A binder for this site on Hsp20, a small heat shock protein from Halobacteroidaceae, faced a mixed chemical problem. Leucine, valine and phenylalanine side chains lay among glutamates and asparagines, so covering the greasy patches also meant accommodating polar groups that would otherwise bond to water.

Target sequence: MANNFNLQNRQGNHSTGIANYNQPNYVSPQVDVVEDDRAVHYIYELPGVNLESLNVELSQESIFIEANIDSAVQNQMNFLHQERRKGAFFRKMSLPTNVDNNNAEANFTHGLLKVTFPKTNNF

Starting nanobody: QVQLQESGGGLVQAGGSLRLSCAASGSISRNGNMGWYRQAPGKQREFVAISFLNLAEAAGSVKGRFTISRDNAKNTVYLQMNSLEPEDTAVYYCNVFYRRQRYWGQGTQVTVSA

Predicted starting complex, target first:
């Protein structure tokens, strides 16, 4: 009994003006930005990502995150239901002006990427 | 216009050590994703190690034996390989992820003899 709709590759993109950029499907990861006395923390939900594709880029004013999502599906498997996010996480956000971009640190555990920026002293 | 130059490969006896280096030039993020992959004959290219910011992780198959480190002033990443086994024989590739693109070096051969 063939699943003759493997033609599913023809979508994702109902708007012709957006999909025509030949970009992979991007999903914006959820993020909390929190602050304590010494730092600002960006905490991204990145479940199911390939670690080797995890990329953090910092500029003077922004933080950019991307990571490919591992489908966890092998060639001989057939979907009976499919609702996981596909493609790649991508998100660019502003950084506060009172942090030290040069001393940022990262931790990745439990599918959470935590990027920590020490504050500068604001006397 | 990122260029990668790998070095440090060669022939080593089992149990020995080798240190690979990869210098990146061109427009790259100072603390961005740099890493190592390897490909043995007849096998798929596999992840070995990644570094970005202060994070450094190695694949489970080499964890404890291989350590990635970097010199951000030189945009250079290193792979220290200890306790080498014949199964580590492969071409080792440096990789840089920059502005949504993955850039690869040409690879350096590591051969571990029994």

Residues are numbered sequentially along each chain, not by an antibody scheme. All structures and binding changes here came from a model's assessment of each variant's interface, not from measurement. Each mutant was compared with the parent, the best design up to that point.

## Mutant 1: R99I

Binder Arg99, in CDR3, hydrogen-bonded through its backbone to target Glu57. The swap was predicted to leave the complex about as stable as before, and the parent stayed. Ile99 kept that bond in a shifted pose, as might be expected of a contact that needs no particular side chain.

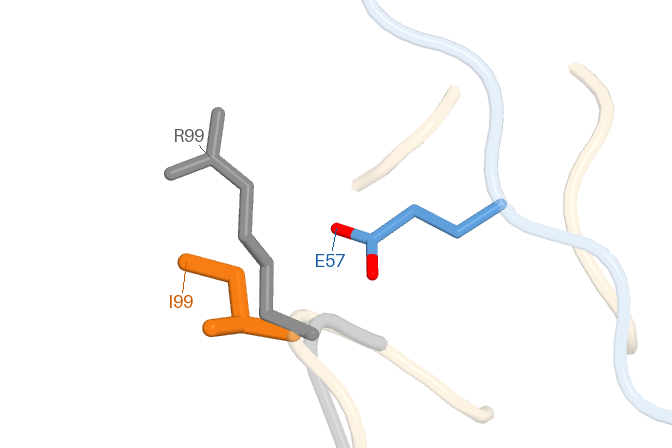
Close-up of R99I and target Glu57, with the old binder laid onto the new pose (old side chain gray, new one orange, target residues blue). Dashes in these pictures mark polar contacts in a single prediction; the description keeps to bonds found in a majority of the models.

## Mutant 2: L53Y

In CDR2, Leu53 rested against target Ala104, Glu105 and Ala106. Tyrosine was predicted to destabilize the complex greatly and was dropped. No reliable pose emerged, but its rigid ring may have been too large for this spot.

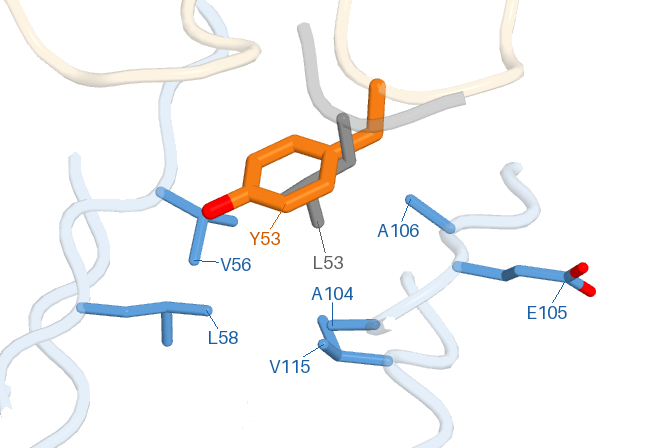
L53Y beside target Val56, Leu58, Ala104, Glu105, Ala106 and Val115.

## Mutant 3: N31Q

Asn31, in CDR1, had no consistent contact with the target. Lengthening it was predicted to stabilize the complex, and this mutant became the parent. As the pose shifted, Gln31 met target Leu58 and hydrogen-bonded to target Asn102 and the backbone of Asn101. The extra methylene probably brought the amide within reach of that loop.

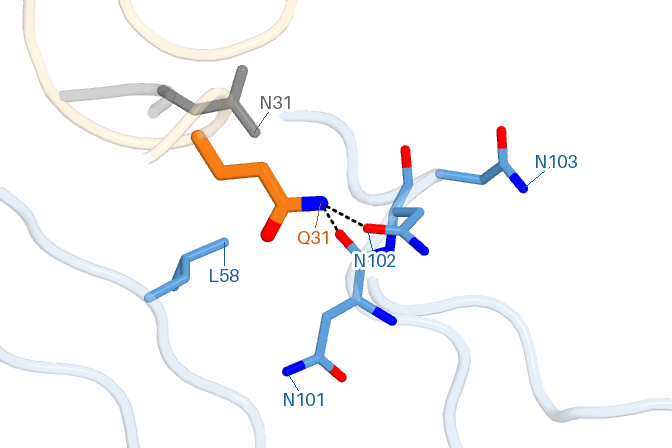
N31Q with target Leu58, Asn101, Asn102 and Asn103.

## Mutant 4: L53N

Binder Leu53 now touched target Leu58 as well as Ala104 through Ala106. A large predicted destabilization ruled out asparagine, and the model could not place the binder with confidence. Asparagine is close to leucine in size but polar, so together with the tyrosine result this suggested a need for a moderately sized, nonpolar side chain.

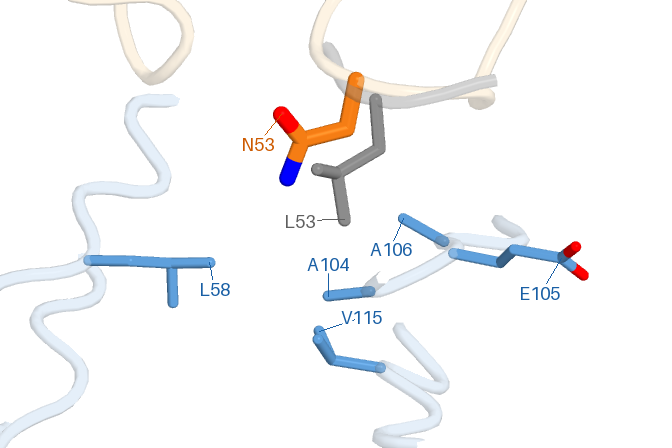
L53N among target Leu58, Ala104, Glu105, Ala106 and Val115.

## Mutant 5: N33Y

Asn33, in CDR1, hydrogen-bonded to the backbone of target Leu54 and Val56 and lay against the latter. This swap was predicted to destabilize the complex severely and was discarded. The resulting pose was too uncertain to read, though a bulky ring plausibly could not replace an amide so close to the target's main chain.

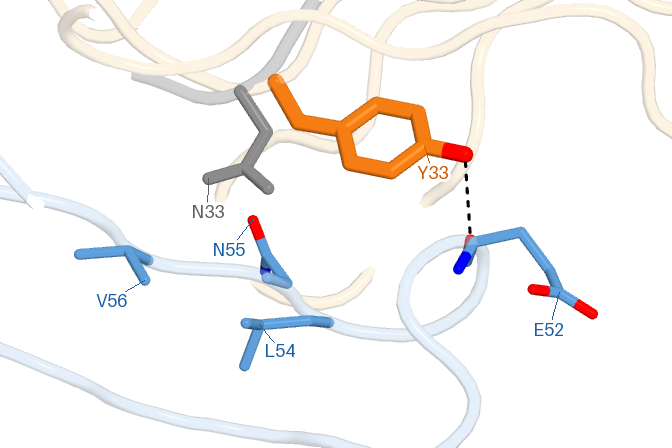
N33Y near target Glu52, Leu54, Asn55 and Val56.

## Mutant 6: R99K

Binder Arg99 still made its backbone bond to target Glu57. Lysine was predicted to stabilize the complex and was carried forward. The bond persisted while the pose moved: binder Arg30 reached the backbone of target Ala104, and binder Gln31 let go of target Asn101. The unchanged contact at position 99 did not explain the gain.

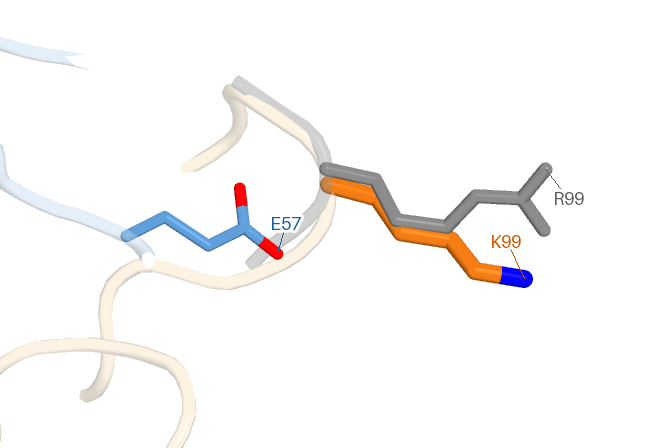
R99K next to target Glu57.

## Mutant 7: F52N

Phe52, in CDR2, covered target Val56, Leu58 and Ala106. With asparagine there, the complex was predicted to be less stable, so the parent stood. Asn52 bonded to the backbone of target Leu54 and Val56, but binder Gln31 and Asn33 lost their main-chain pairing with target Leu58 and Val56. The new polar contacts apparently did not repay the loss of that pairing and of nonpolar cover.

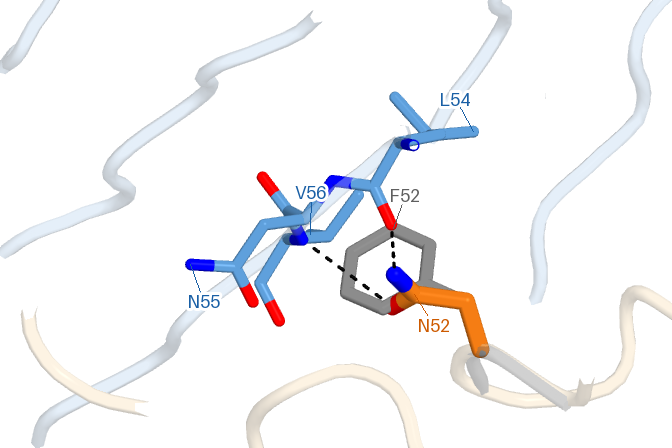
N52 of the F52N swap with target Leu54, Asn55 and Val56, the old binder laid onto the new pose.

## Mutant 8: G32A

Gly32, in CDR1, only grazed target Val56 and Glu57. Adding a methyl group was predicted to destabilize the complex sharply, and glycine was retained. Ala32 found no lasting contact, and both of its neighbors lost their main-chain pairing with the target. Glycine probably allowed a close approach or a backbone shape that alanine could not.

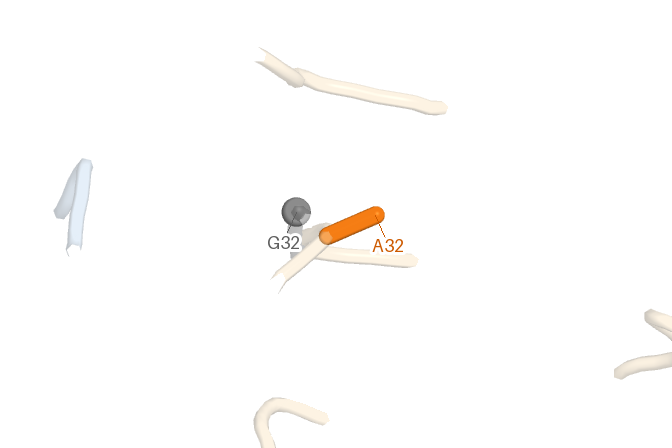
G32A, with the old binder laid onto the new pose and no target residue drawn.

## Mutant 9: F52V

This swap again replaced the binder ring lying over target Val56, Leu58 and Ala106. The model predicted destabilization, and valine was not kept. Val52 settled against target Leu51, Leu54 and Val56, while CDR1 lost its main-chain pairing. Being nonpolar was seemingly not enough, perhaps because valine was too short to hold the parent's pose.

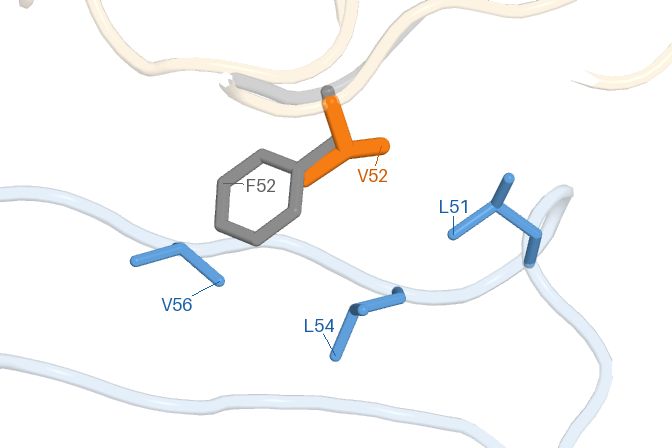
F52V with target Leu51, Leu54 and Val56, the old binder laid onto the new pose.

## Mutant 10: E57D and F97I

The binder's own Glu57, in CDR2, leaned on target Leu51, while Phe97 in CDR3 spanned target Asn55, Val56, Glu57 and Phe64. Together the swaps were predicted to destabilize the complex, and the pair was set aside. Asp57 hardly reached Leu51, and Ile97 touched only Asn55. Lost packing was a likely cause, but neither swap could be blamed separately.

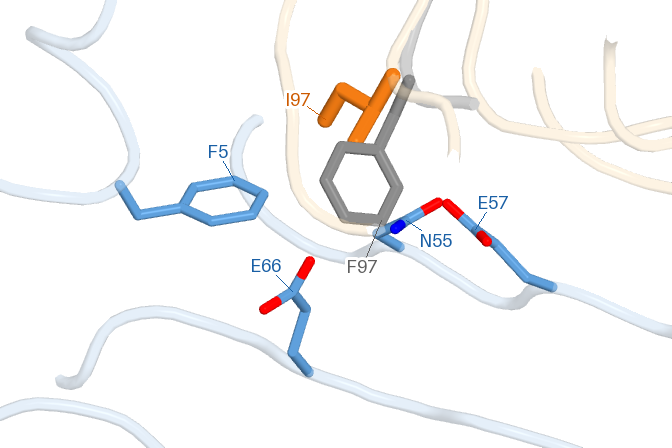
F97I with target Phe5, Asn55, Glu57 and Glu66, the old binder laid onto the new pose.

## Mutant 11: Q31L

Binder Gln31 lay against target Leu58 and paired with it backbone to backbone. Leucine lowered the predicted stability of the complex, so glutamine stayed. Leu31 held no regular contact, and binder Arg30 lost its bond to target Ala104. With the earlier asparagine, this suggested that the position needed both reach and a polar tip.

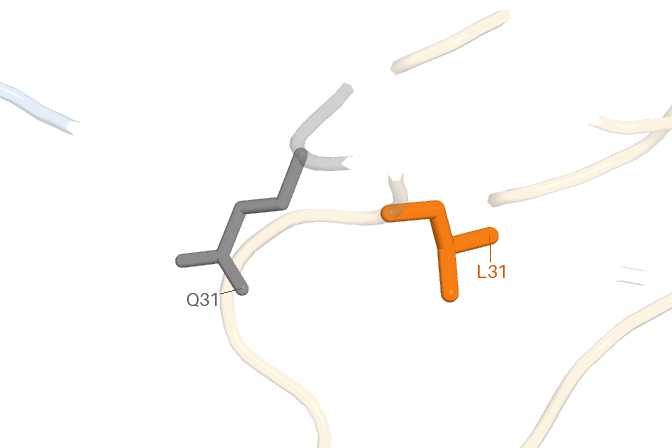
Q31L, with the old binder laid onto the new pose and no target residue drawn.

## Mutant 12: L55K and Y98G

Leu55, in CDR2, sat on target Ala106, Asn107 and Phe108, whereas Tyr98 in CDR3 merely brushed target Glu57. The combination was predicted to be strongly destabilizing and went no further. It yielded no trustworthy pose. A charge beside target Phe108, a floppier CDR3, or both might have been responsible.

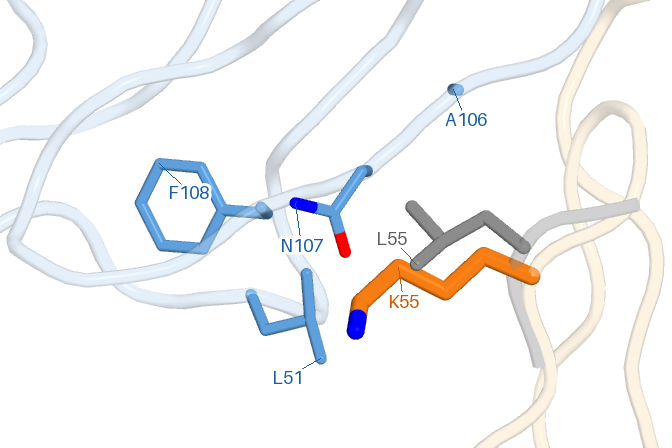
L55K near target Leu51, Ala106, Asn107 and Phe108.

## Mutant 13: F52M and F97T

Binder Phe52 contacted target Val56, Leu58 and Ala106, and binder Phe97 contacted target Asn55 through Glu57 and Phe64. Replacing both rings was predicted to destabilize the complex, leaving the parent in place. Met52 touched target Leu54 and Val56, Thr97 kept only Asn55, and CDR1's main-chain pairing disappeared. These losses probably mattered, though each swap's share was unknown.

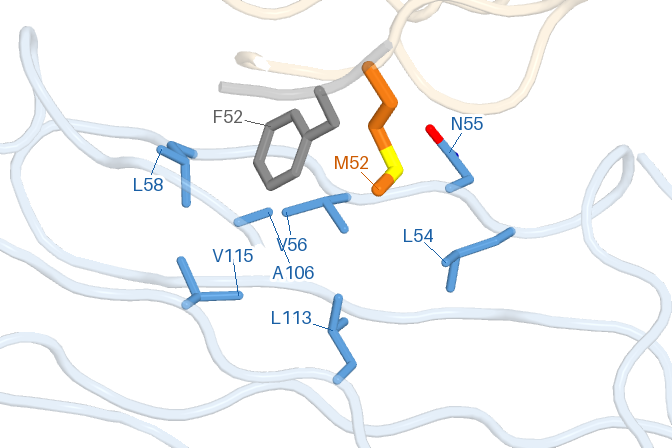
F52M among target Leu54, Asn55, Val56, Leu58, Ala106, Leu113 and Val115.

## Mutant 14: N54S and E57R

In CDR2, Asn54 touched target Glu105 and bonded to the backbone of Ala106, while binder Glu57 rested on target Leu51. Predicted stability fell, and neither swap was adopted. Both new residues kept those contacts, and Arg57 added a bond to the backbone of target Phe108. The cost may have lain elsewhere, since CDR1 again lost its main-chain pairing.

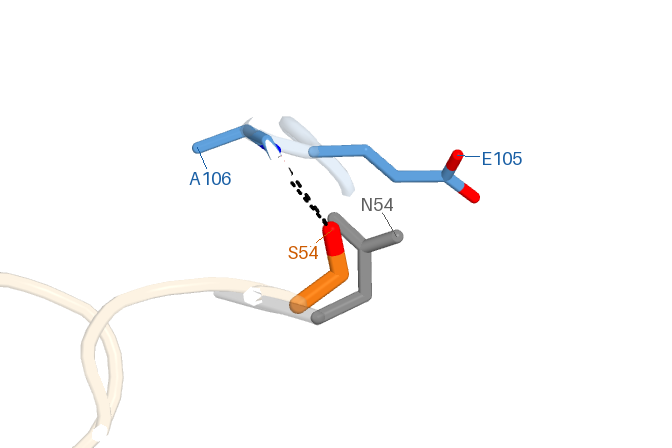
N54S beside target Glu105 and Ala106.

## Mutant 15: N33Q and N54G

Binder Asn33 bonded to the backbone of target Leu54 and Val56, and binder Asn54 to that of target Ala106. This pair was predicted to stabilize the complex and became the parent. Gln33 bonded to the backbone of target Glu52 and Leu54, while Gly54 made little contact. In the shifted pose, binder Arg30 formed a salt bridge with target Glu105, and Gln31 exchanged its main-chain pairing for another hydrogen bond to target Leu58. A longer amide and a more flexible CDR2 may have allowed this rearrangement, but neither was tested alone.

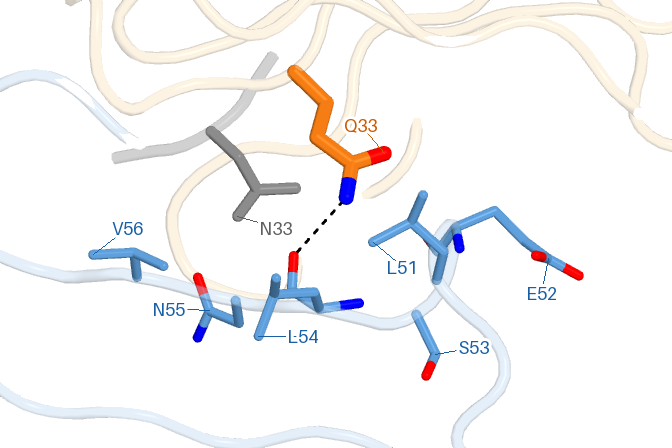
N33Q with target Leu51 through Val56.

## Mutant 16: F52L and F97I

In the rearranged parent, binder Phe52 touched only target Leu54, and binder Phe97 touched target Ser53 and Asn55. The model predicted that these swaps would stabilize the complex, and both were kept. Leu52 fitted against target Leu54, Asn55 and Val56, and Ile97 stayed on Asn55. Binder Gln31 regained target Asn101 and Leu53 reached target Leu58, although Arg30 lost its salt bridge. The rings had less contact to lose in this parent, which may explain why F97I could belong to a losing pair earlier and a winning pair here.

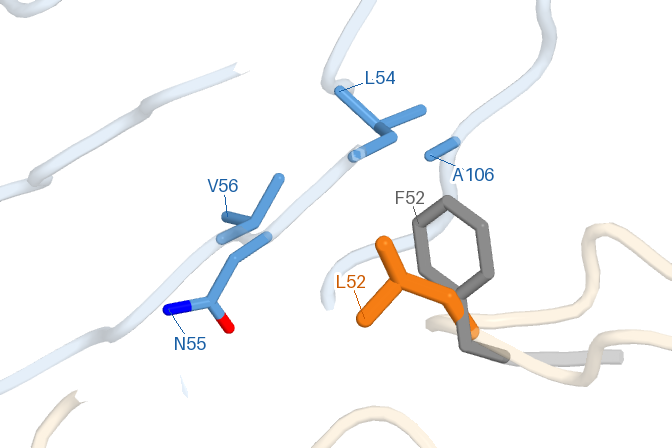
F52L against target Leu54, Asn55, Val56 and Ala106.

## Mutant 17: Y98R

Binder Tyr98 made only glancing contact with target Glu57. Arginine left the predicted stability essentially unchanged, so the parent was retained. Arg98 was equally peripheral and formed no salt bridge, a reminder that opposite charges need suitable geometry as well as proximity.

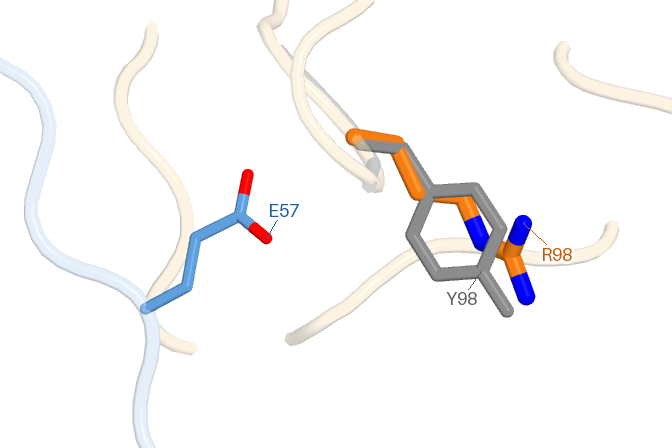
Y98R near target Glu57.

## Mutant 18: R100I

Arg100, in CDR3, formed a salt bridge with target Glu66, hydrogen-bonded to Tyr26 and lay across Phe64 and Phe90, despite the like charge of target Arg10 nearby. Its backbone also bonded to target Glu57. Isoleucine was predicted to destabilize the complex greatly and was rejected. Only the backbone bond and the Phe64 contact survived. Arginine probably suited this patch because its long stem could cover aromatic rings while its charged tip met polar partners.

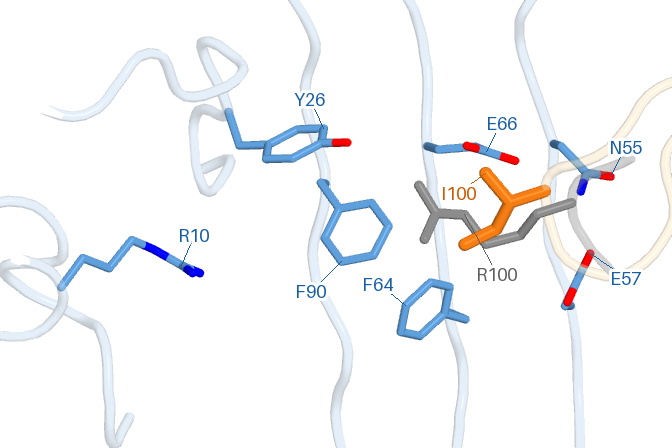
R100I with target Arg10, Tyr26, Asn55, Glu57, Phe64, Glu66 and Phe90.

## What the predictions favored

The best design was mutant 16, carrying N31Q, N33Q, F52L, N54G, F97I and R99K. Its interface was modelled with confidence, and it was predicted to form a far more stable complex than the starting nanobody.

Final sequence: QVQLQESGGGLVQAGGSLRLSCAASGSISRQGQMGWYRQAPGKQREFVAISLLGLAEAAGSVKGRFTISRDNAKNTVYLQMNSLEPEDTAVYYCNVIYKRQRYWGQGTQVTVSA

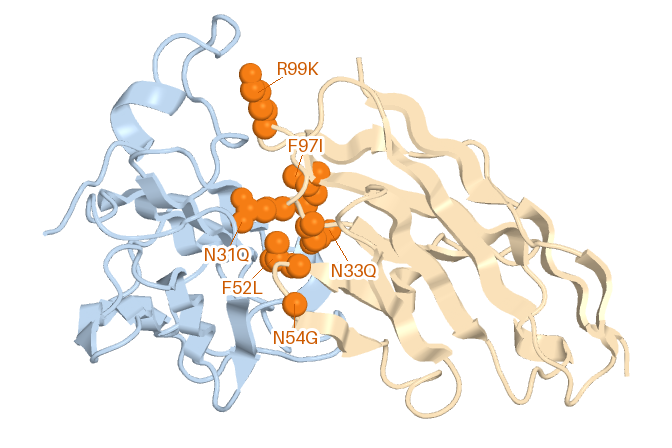
The whole final complex, with the target pale blue, the binder pale orange and side chains that differ from the start as orange spheres.

The predictions favored amides at binder positions 31 and 33, with glutamines reaching target Asn101 and Asn102 and the backbone of target Glu52 and Leu54, and a glycine between them. In CDR2 they favored nonpolar cover: Leu53 over target Val56, Leu58 and Ala106, with Leu52 and Leu55 alongside, though the evidence for those two came from paired swaps. In CDR3, Arg100 served both the aromatic patch and target Glu66, while position 99 bound through its backbone and tolerated varied side chains.

The predictions argued against tyrosine at binder position 33 or 53, asparagine at 52 or 53, valine at 52, even a methyl group at 32, and purely nonpolar replacements at 31 or 100.